Side-chain replacements in a nanobody designed against an ASCH domain-containing protein

The target is an ASCH domain-containing protein from Betaproteobacteria, and the chain used here may be one domain of it.

Target sequence: MSWKLALPLWIRRLTLGTARYRWERVEDTPDEPAPGVIYLIGDGPEAWSAAMVCPCGCEALVSLSLIPTDRPRWKASVSPAGEISLHPSVWRKRGCRSHYSVVRGKIVWARGRARAPD

The site spans strands carrying I41 to D43, W48, S49, L61 and S63 to S65. Surrounding loops supply an acidic stretch from E27 to E32, a segment with I67, T69 and D70, and the basic pair R92 and R94. The binder is a 126-residue nanobody (VHH), numbered sequentially along its chain rather than by an antibody scheme.

Starting nanobody: DVQLVESGGGLVQAGGSLRLSCAASGFTFRTRNMYWGRQAPGKGREWVSGINNDGADTAYASSVKGRFTISRDNAKNTLYLQMNNLKPEDTALYYCVKDRYNGNLDNIYDRFAEYWGQGTQVTVSS

Predicted starting complex, target first:
Amino acid sequence: MSWKLALPLWIRRLTLGTARYRWERVEDTPDEPAPGVIYLIGDGPEAWSAAMVCPCGCEALVSLSLIPTDRPRWKASVSPAGEISLHPSVWRKRGCRSHYSVVRGKIVWARGRARAPD
Amino acid sequence: DVQLVESGGGLVQAGGSLRLSCAASGFTFRTRNMYWGRQAPGKGREWVSGINNDGADTAYASSVKGRFTISRDNAKNTLYLQMNNLKPEDTALYYCVKDRYNGNLDNIYDRFAEYWGQGTQVTVSS
């Protein structure tokens, strides 16, 4: 996504953290993942992982297992209005160390844990 | 097409070091978790190490933790395994793995293992 005004990087990254996220079913990890999209990776009715560009603006691709027997693992749900949620929260233990939930398309930051890259 | 080409194996005495490389092509390397596995003679395949797409997270089998270091260079599409303090039980064919899973680092699921390299032999003499 290009920004027509020359805004500071932290403003552009804040915009990503407040956007309503879309979701897309794909068969493989995208070559160029779009910010603001949660990709559900799988075949047919099965999705085994989710991927998203980190909402903190660090540009890392976050990958999450949806396989029920994995530790850790997540559940993805989509409301009748098409709004995606991920449970439980995403907590990166390294890198940007961002901690957030995805609730009906919105990023809900853990208290005191919103992070931007150095 | 996808290709994974391992190199850097050889014969080394116990306590020695080797650095393995895996040159990757035919896919977008920087968006994929990557793994090292190994297979000793007469044994099944064993997961050794995994690294996430940007290199921020790593995981190691207990048998190699503290001695082996996985790393990657996304600009060169290359995966590495630095092996220090090698032991005779590390003798195996080492291979890198690309899978469709792209999730957790501490396992290679057979049904998701999409491509395996041909491997590079590491032989550690006592």

All structures and outcomes here are computed predictions, and none comes from an experiment. At the start, the binder's CDR1 meets the acidic stretch, CDR2 reaches L61 and R92, and CDR3 lies across W48, S65, I67 and D70. Each step is made on, and compared with, the working design, meaning the best one so far.

1. Y101R, in CDR3, ranks lower than the starting design. The tyrosine packs against the target's S65 and I67 and hydrogen bonds to S65 and D70. Arginine keeps a backbone hydrogen bond to S49, rests on W48 and forms a salt bridge with D70, but leaves S65 and I67. The new charge pair apparently does not repay the loss of the ring's fit.

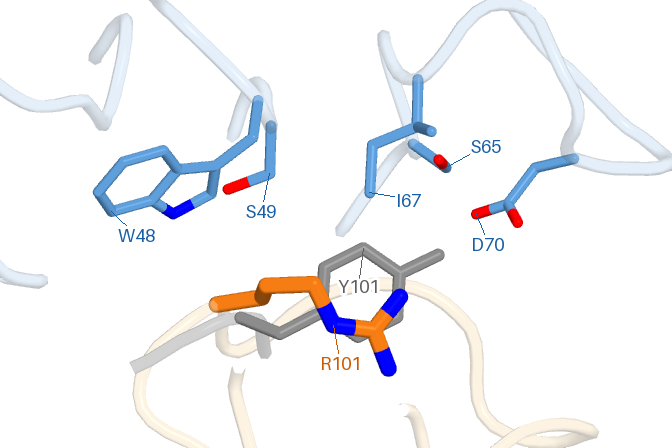
Y101R beside target W48, S49, S65, I67 and D70, with the old side chain in gray, the new one in orange and target residues in blue. In every panel, a dashed line is a polar contact in that particular model; the text follows the consensus of the predictions, so the two can differ.

2. R100N, in CDR3, is predicted to bind worse. Arginine forms a salt bridge with the target's D43 and packs on W48, whereas asparagine retains only the backbone hydrogen bond to W48. A short, neutral side chain probably lacks the reach and charge that suit this acidic surface.

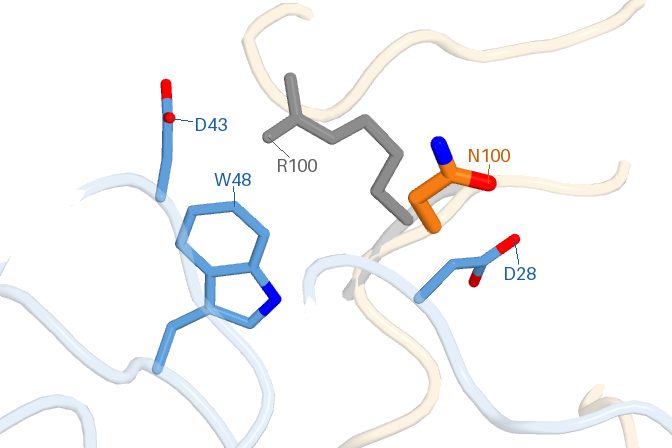
R100N with target D28, D43 and W48.

3. N52Q + R100E + R111K + F112I ranks far lower, and the complex cannot be modelled reliably. In the working design, CDR2's N52 only grazes the target's R92, while in CDR3, R100 pairs with D43, R111 pairs with E46, and F112 lies on W48 and I67. Charge reversal near D43 and loss of the aromatic ring are plausible causes, but their effects cannot be separated.

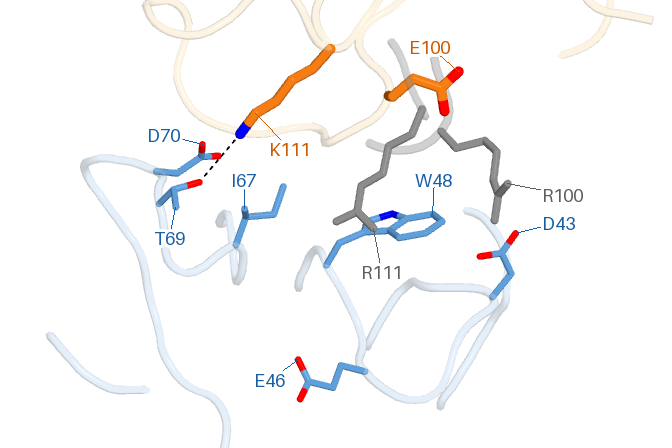
R100E and R111K with target D43, E46, W48, I67, T69 and D70.

4. T28L + D57H + Y101Q + N104M is predicted to be severely damaging, again with no dependable binding geometry. It removes the CDR1 hydroxyl that can hydrogen bond to the target's D31, the Y101 ring on S65 and I67, and the CDR3 amide that bonds to the backbone of P72. D57, in CDR2, has only a marginal contact with R94. No single replacement can be blamed from this step.

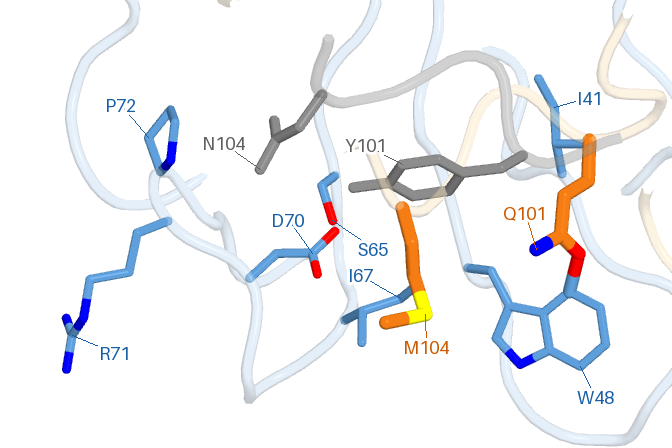
Y101Q and N104M with target I41, W48, S65, I67, D70, R71 and P72.

5. F112L, in CDR3, is predicted to bind much worse. Phenylalanine spans the target's W48 and I67, but leucine reaches only W48. The binder's Y101 also shifts from its S65 hydrogen bond toward I41, G42 and D43, and R100 leaves W48. Hydrophobicity alone seems insufficient here, with a broad ring needed to cover both target side chains.

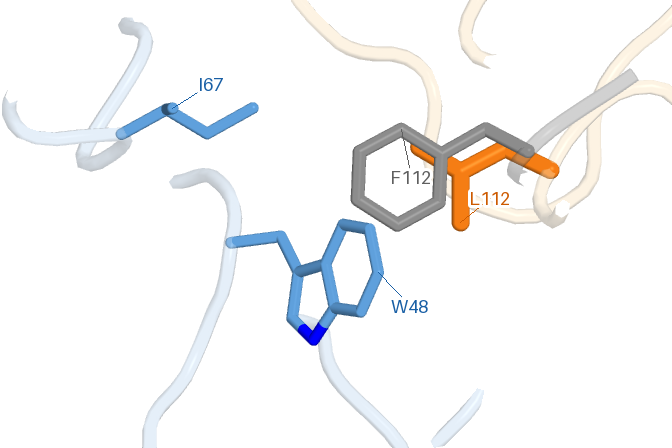
F112L with target W48 and I67.

6. L105I + Y109R, both in CDR3, ranks higher and becomes the working design. Position 105 has no persistent target contact with either side chain. At 109, tyrosine's packing on I67 and D70 and its hydrogen bond to D70 give way to a salt bridge with D70, while the binder's Y101 gains packing on W48. The charge pair is the likelier source of the gain, although it is not tested alone.

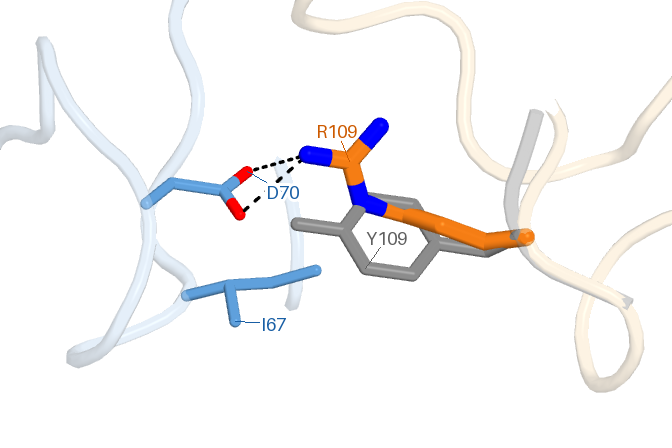
Y109R with target I67 and D70.

7. R100G ranks far below the new working design. Glycine only brushes the target's D28 and W48, losing arginine's salt bridge with D43 and its packing and backbone bond to W48. New hydrogen bonds from the binder's N102 to S63 and N104 to D70 do not compensate. Together with step 2, this suggests a need for a long, positive side chain, and glycine may also loosen the loop.

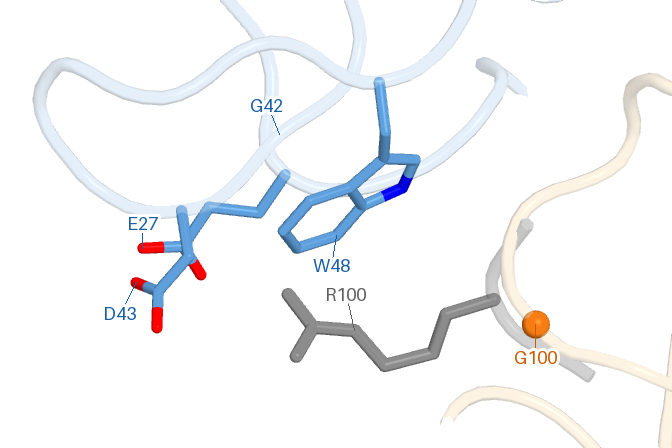
R100G with target E27, G42, D43 and W48.

8. G103T + N107E, in CDR3, is predicted to be damaging. Neither original residue contacts the target steadily. Threonine adds packing on I67, but glutamate brings a negative charge close to D70, and the binder's R100 loses its hold on D43 and W48. Repulsion may outweigh the added packing, though the pair does not establish this.

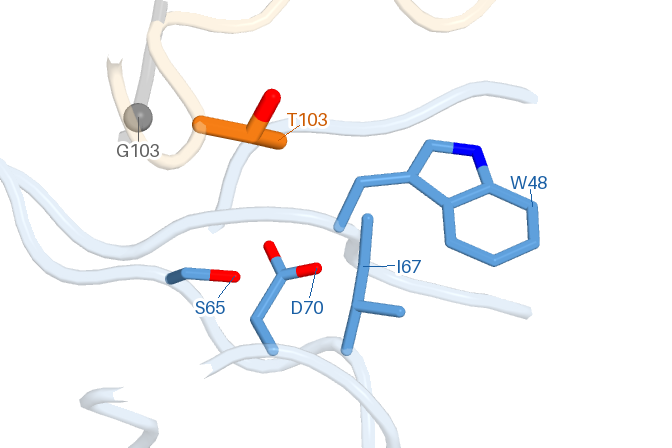
G103T with target W48, S65, I67 and D70.

9. R30S + R32Y + N33Y + D57N ranks far lower and yields no trustworthy model of the complex. The CDR1 arginines R30 and R32 had formed salt bridges with the target's E32 and D28, respectively, whereas N33 and D57 had little or no contact. Stripping positive charge from the loop facing the acidic stretch is a reasonable, unproven explanation.

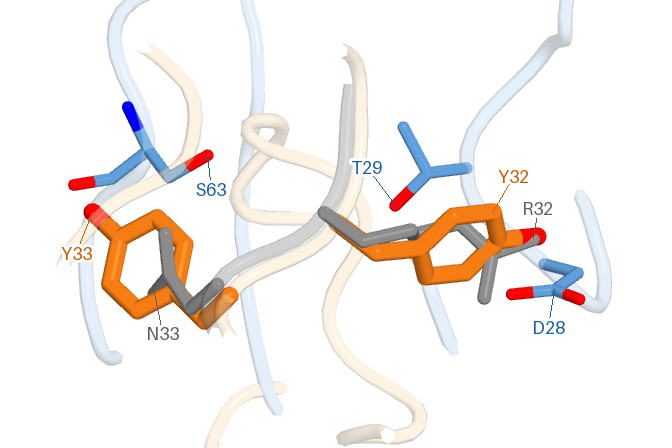
N33Y and R32Y, laid onto the earlier design's pose, with target D28, T29 and S63.

10. Y101Q on its own is predicted to bind much worse. Glutamine makes only glancing contact with the target's W48, where tyrosine packs on W48, S65 and I67 and hydrogen bonds to S49, S65 and D70. The binder's R111 also loses its salt bridge with E46. A flexible polar chain appears unable to stand in for the ring, and this replacement could account for much of step 4.

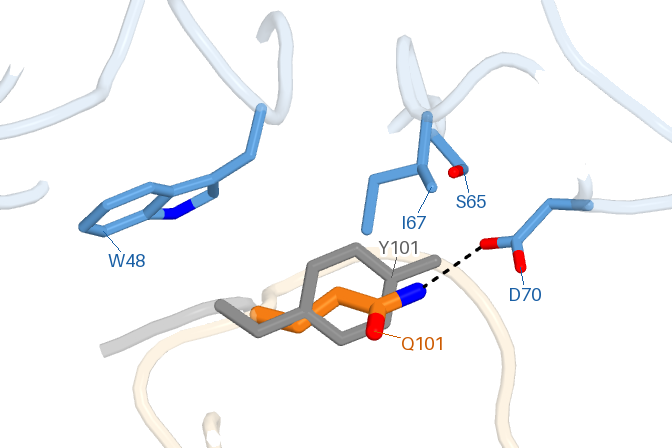
Y101Q with target W48, S65, I67 and D70.

11. R32K + N33Y, in CDR1, is predicted to be tolerated, ranking about level, and is not carried forward. Lysine preserves the salt bridge with the target's D28, though not arginine's packing on T29. Tyrosine packs on S63 and hydrogen bonds to its backbone, contacts that asparagine lacks. Meanwhile the binder's R100 leaves W48 and Y101 loses its bond to S49, so gains and losses may cancel.

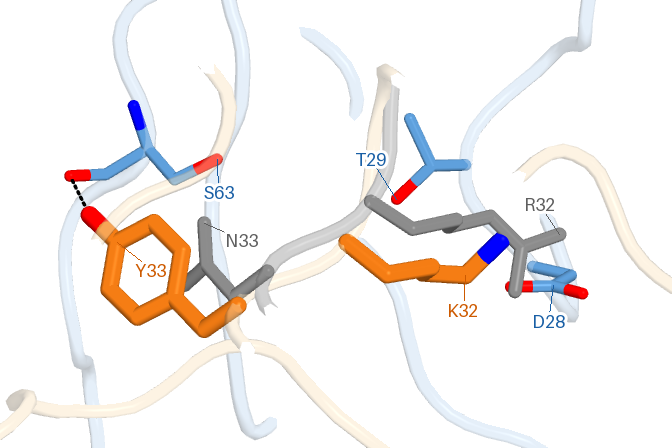
R32K and N33Y with target D28, T29 and S63.

12. R32T + N53K + Y101T + R109Q ranks far lower, with the binder's placement left uncertain. The replacements remove the charges that pair with the target's D28 and D70, the ring at 101, and the CDR2 asparagine that bonds to the L61 backbone. Losing the ring fits steps 1 and 10, but all three CDRs change at once.

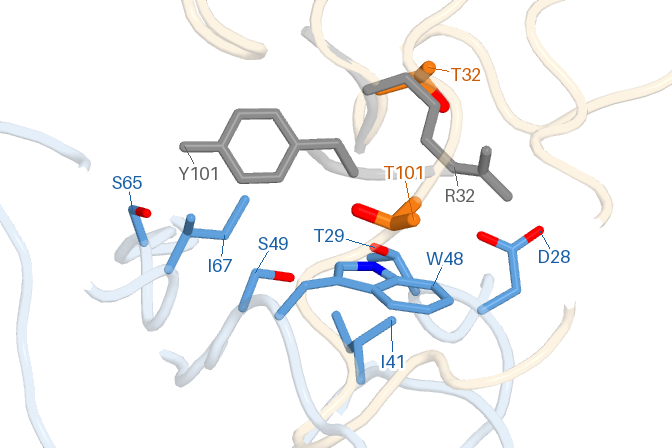
Y101T and R32T, laid onto the earlier design's pose, with target D28, T29, I41, W48, S49, S65 and I67.

13. N33Y + A56L + G103T + D106R is predicted to be advantageous, and all four replacements enter the working design. Y33 again engages the target's S63. In CDR2, L56 packs on R94, which alanine scarcely reached, and bonds to it through the backbone. T103 packs on W48 and I67, where glycine had no steady contact. R106 makes no lasting contact, and the aspartate it replaces only grazed R71. The binder's Y101 moves toward I41, G42 and D43 as R100 leaves W48. Broader packing plausibly explains the gain, but no one replacement can be credited, and N33Y and G103T both appeared earlier in combinations that brought no benefit.

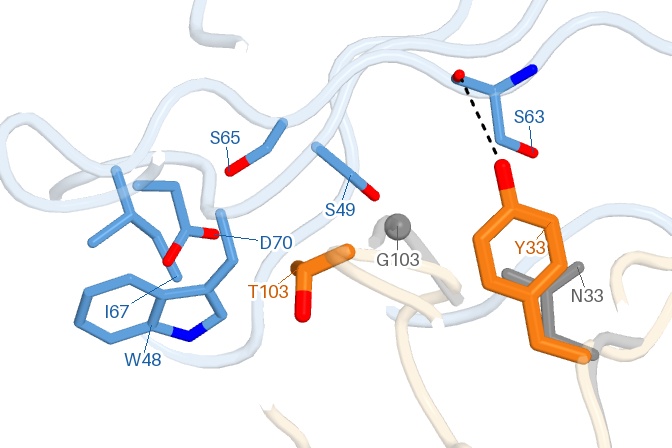
G103T and N33Y with target W48, S49, S63, S65, I67 and D70.

14. L56Y leaves the ranking essentially unchanged, so leucine stays. Tyrosine packs on the target's R94 and G95 but lacks the backbone hydrogen bond to R94. This edge of the site seems to accept either bulky side chain, perhaps because both can lie along the arginine's long stem.

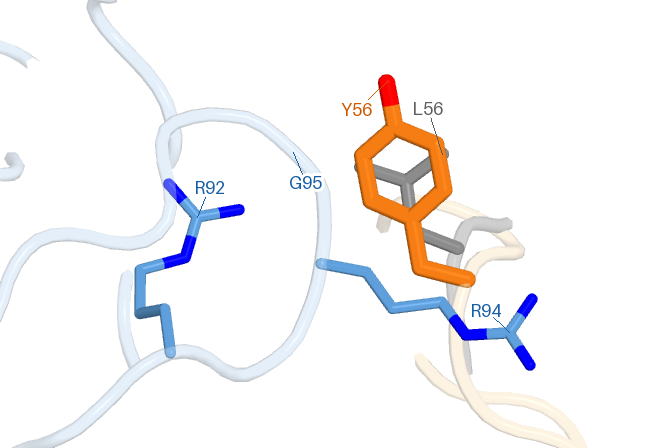
L56Y with target R92, R94 and G95.

15. Y101H is predicted to bind worse. Histidine keeps the packing on the target's I41 and G42 and the backbone bond to S49, but loses contact with W48 and D43, including the hydrogen bond to D43. A new salt bridge from the binder's R32 to D31 does not make up the difference. The smaller ring apparently covers too little of the space that tyrosine fills.

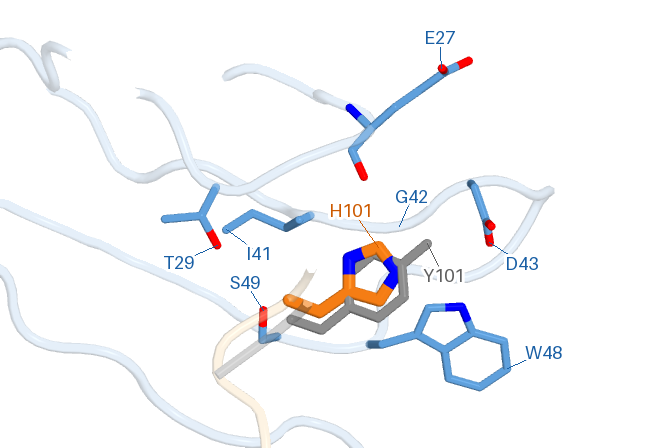
Y101H with target E27, T29, I41, G42, D43, W48 and S49.

16. T103S + N104D, in CDR3, ranks much lower. Serine lacks threonine's methyl group and barely reaches the target's W48 and I67. Aspartate presses a negative charge against D70, which asparagine only skimmed, and the binder's N102 loses its hydrogen bond to S63. Lost packing and repulsion may both contribute, the latter echoing step 8.

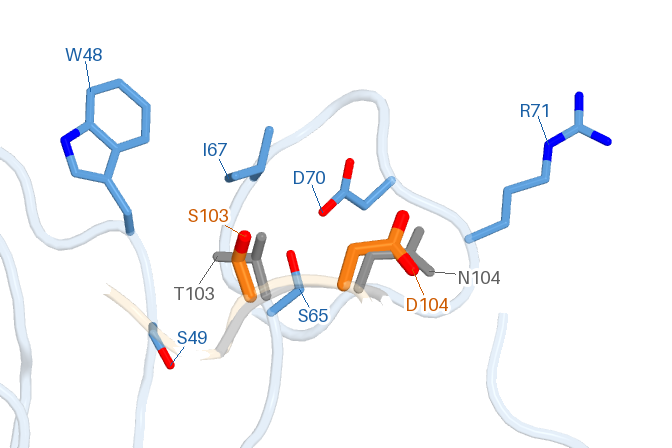
T103S and N104D with target W48, S49, S65, I67, D70 and R71.

17. N53R, in CDR2, is predicted to be strongly damaging. Arginine keeps the hydrogen bond to the target's L61 backbone and adds packing on L61 and a hydrogen bond to S63. However, the binder's D54 loses its salt bridge with R92, and N102 loses its own bond to S63. The larger side chain seems to gain its contacts at the expense of more valuable ones nearby.

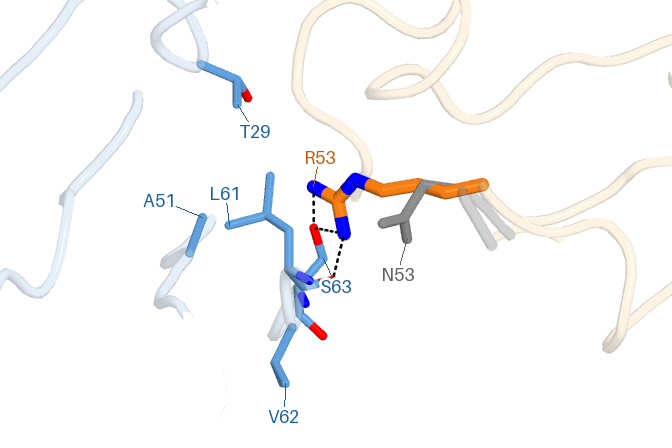
N53R with target T29, A51, L61, V62 and S63.

18. D99T, in CDR3, ranks higher and is retained. Neither side chain contacts the target steadily. The backbone bond to S49 passes from the binder's Y101 to N102, and N104 gains a hydrogen bond to D70, while Y101 loses its bond to D43 and T103 leaves W48. These exchanges do not clearly explain the gain, which may come from a change in loop shape or from removing negative charge near an acidic surface.

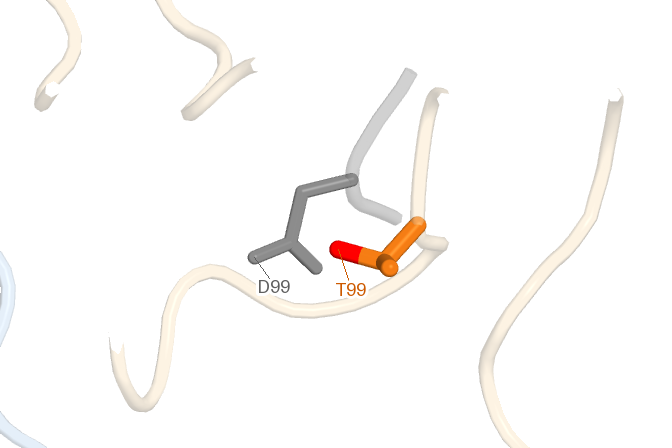
D99T, with no target residue close enough to be drawn.

The best design overall carries N33Y + A56L + D99T + G103T + L105I + D106R + Y109R, from steps 6, 13 and 18. It is predicted to bind far better than the start, and its interface is modelled with confidence.

Final nanobody: DVQLVESGGGLVQAGGSLRLSCAASGFTFRTRYMYWGRQAPGKGREWVSGINNDGLDTAYASSVKGRFTISRDNAKNTLYLQMNNLKPEDTALYYCVKTRYNTNIRNIRDRFAEYWGQGTQVTVSS

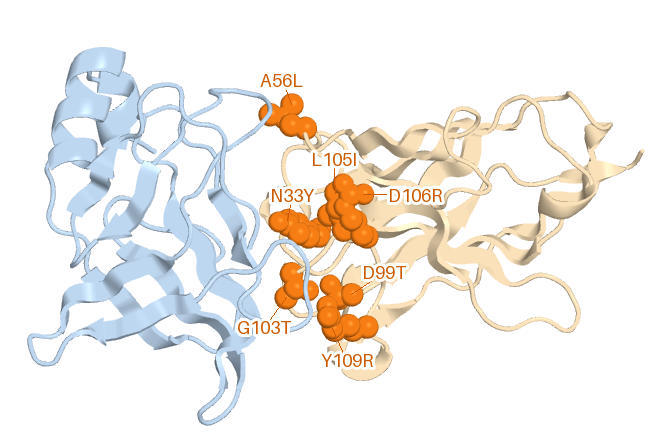
The final complex, with the target in pale blue, the binder in pale orange and the side chains that differ from the start as orange spheres.

The predictions favor a binder with large aromatic rings at the center of this site: Y101 against the target's I41, G42 and W48, and F112 across W48 and I67. They also favor positive side chains facing the acidic loops. In the final model, R100 pairs with D28 rather than its earlier partner D43, R109 with D70, and R30 with E32. The single replacements give the firmest support to Y101, F112 and R100.

Around this core, the favored design uses compact polar residues, with N53 at the target's L61 backbone, N102 at S49 and S63, and N104 at D70, while D54 pairs with R92. Further packing comes from Y33 on S63, T103 on S65 and I67, and leucine at 56 on R94, where tyrosine does about as well. Position 99 does better with threonine than aspartate despite making no steady contact. The predictions argue against smaller or non-aromatic residues at 101 and 112, shortening or neutralizing 100, arginine at 53 and, less certainly, acidic side chains near the target's D70.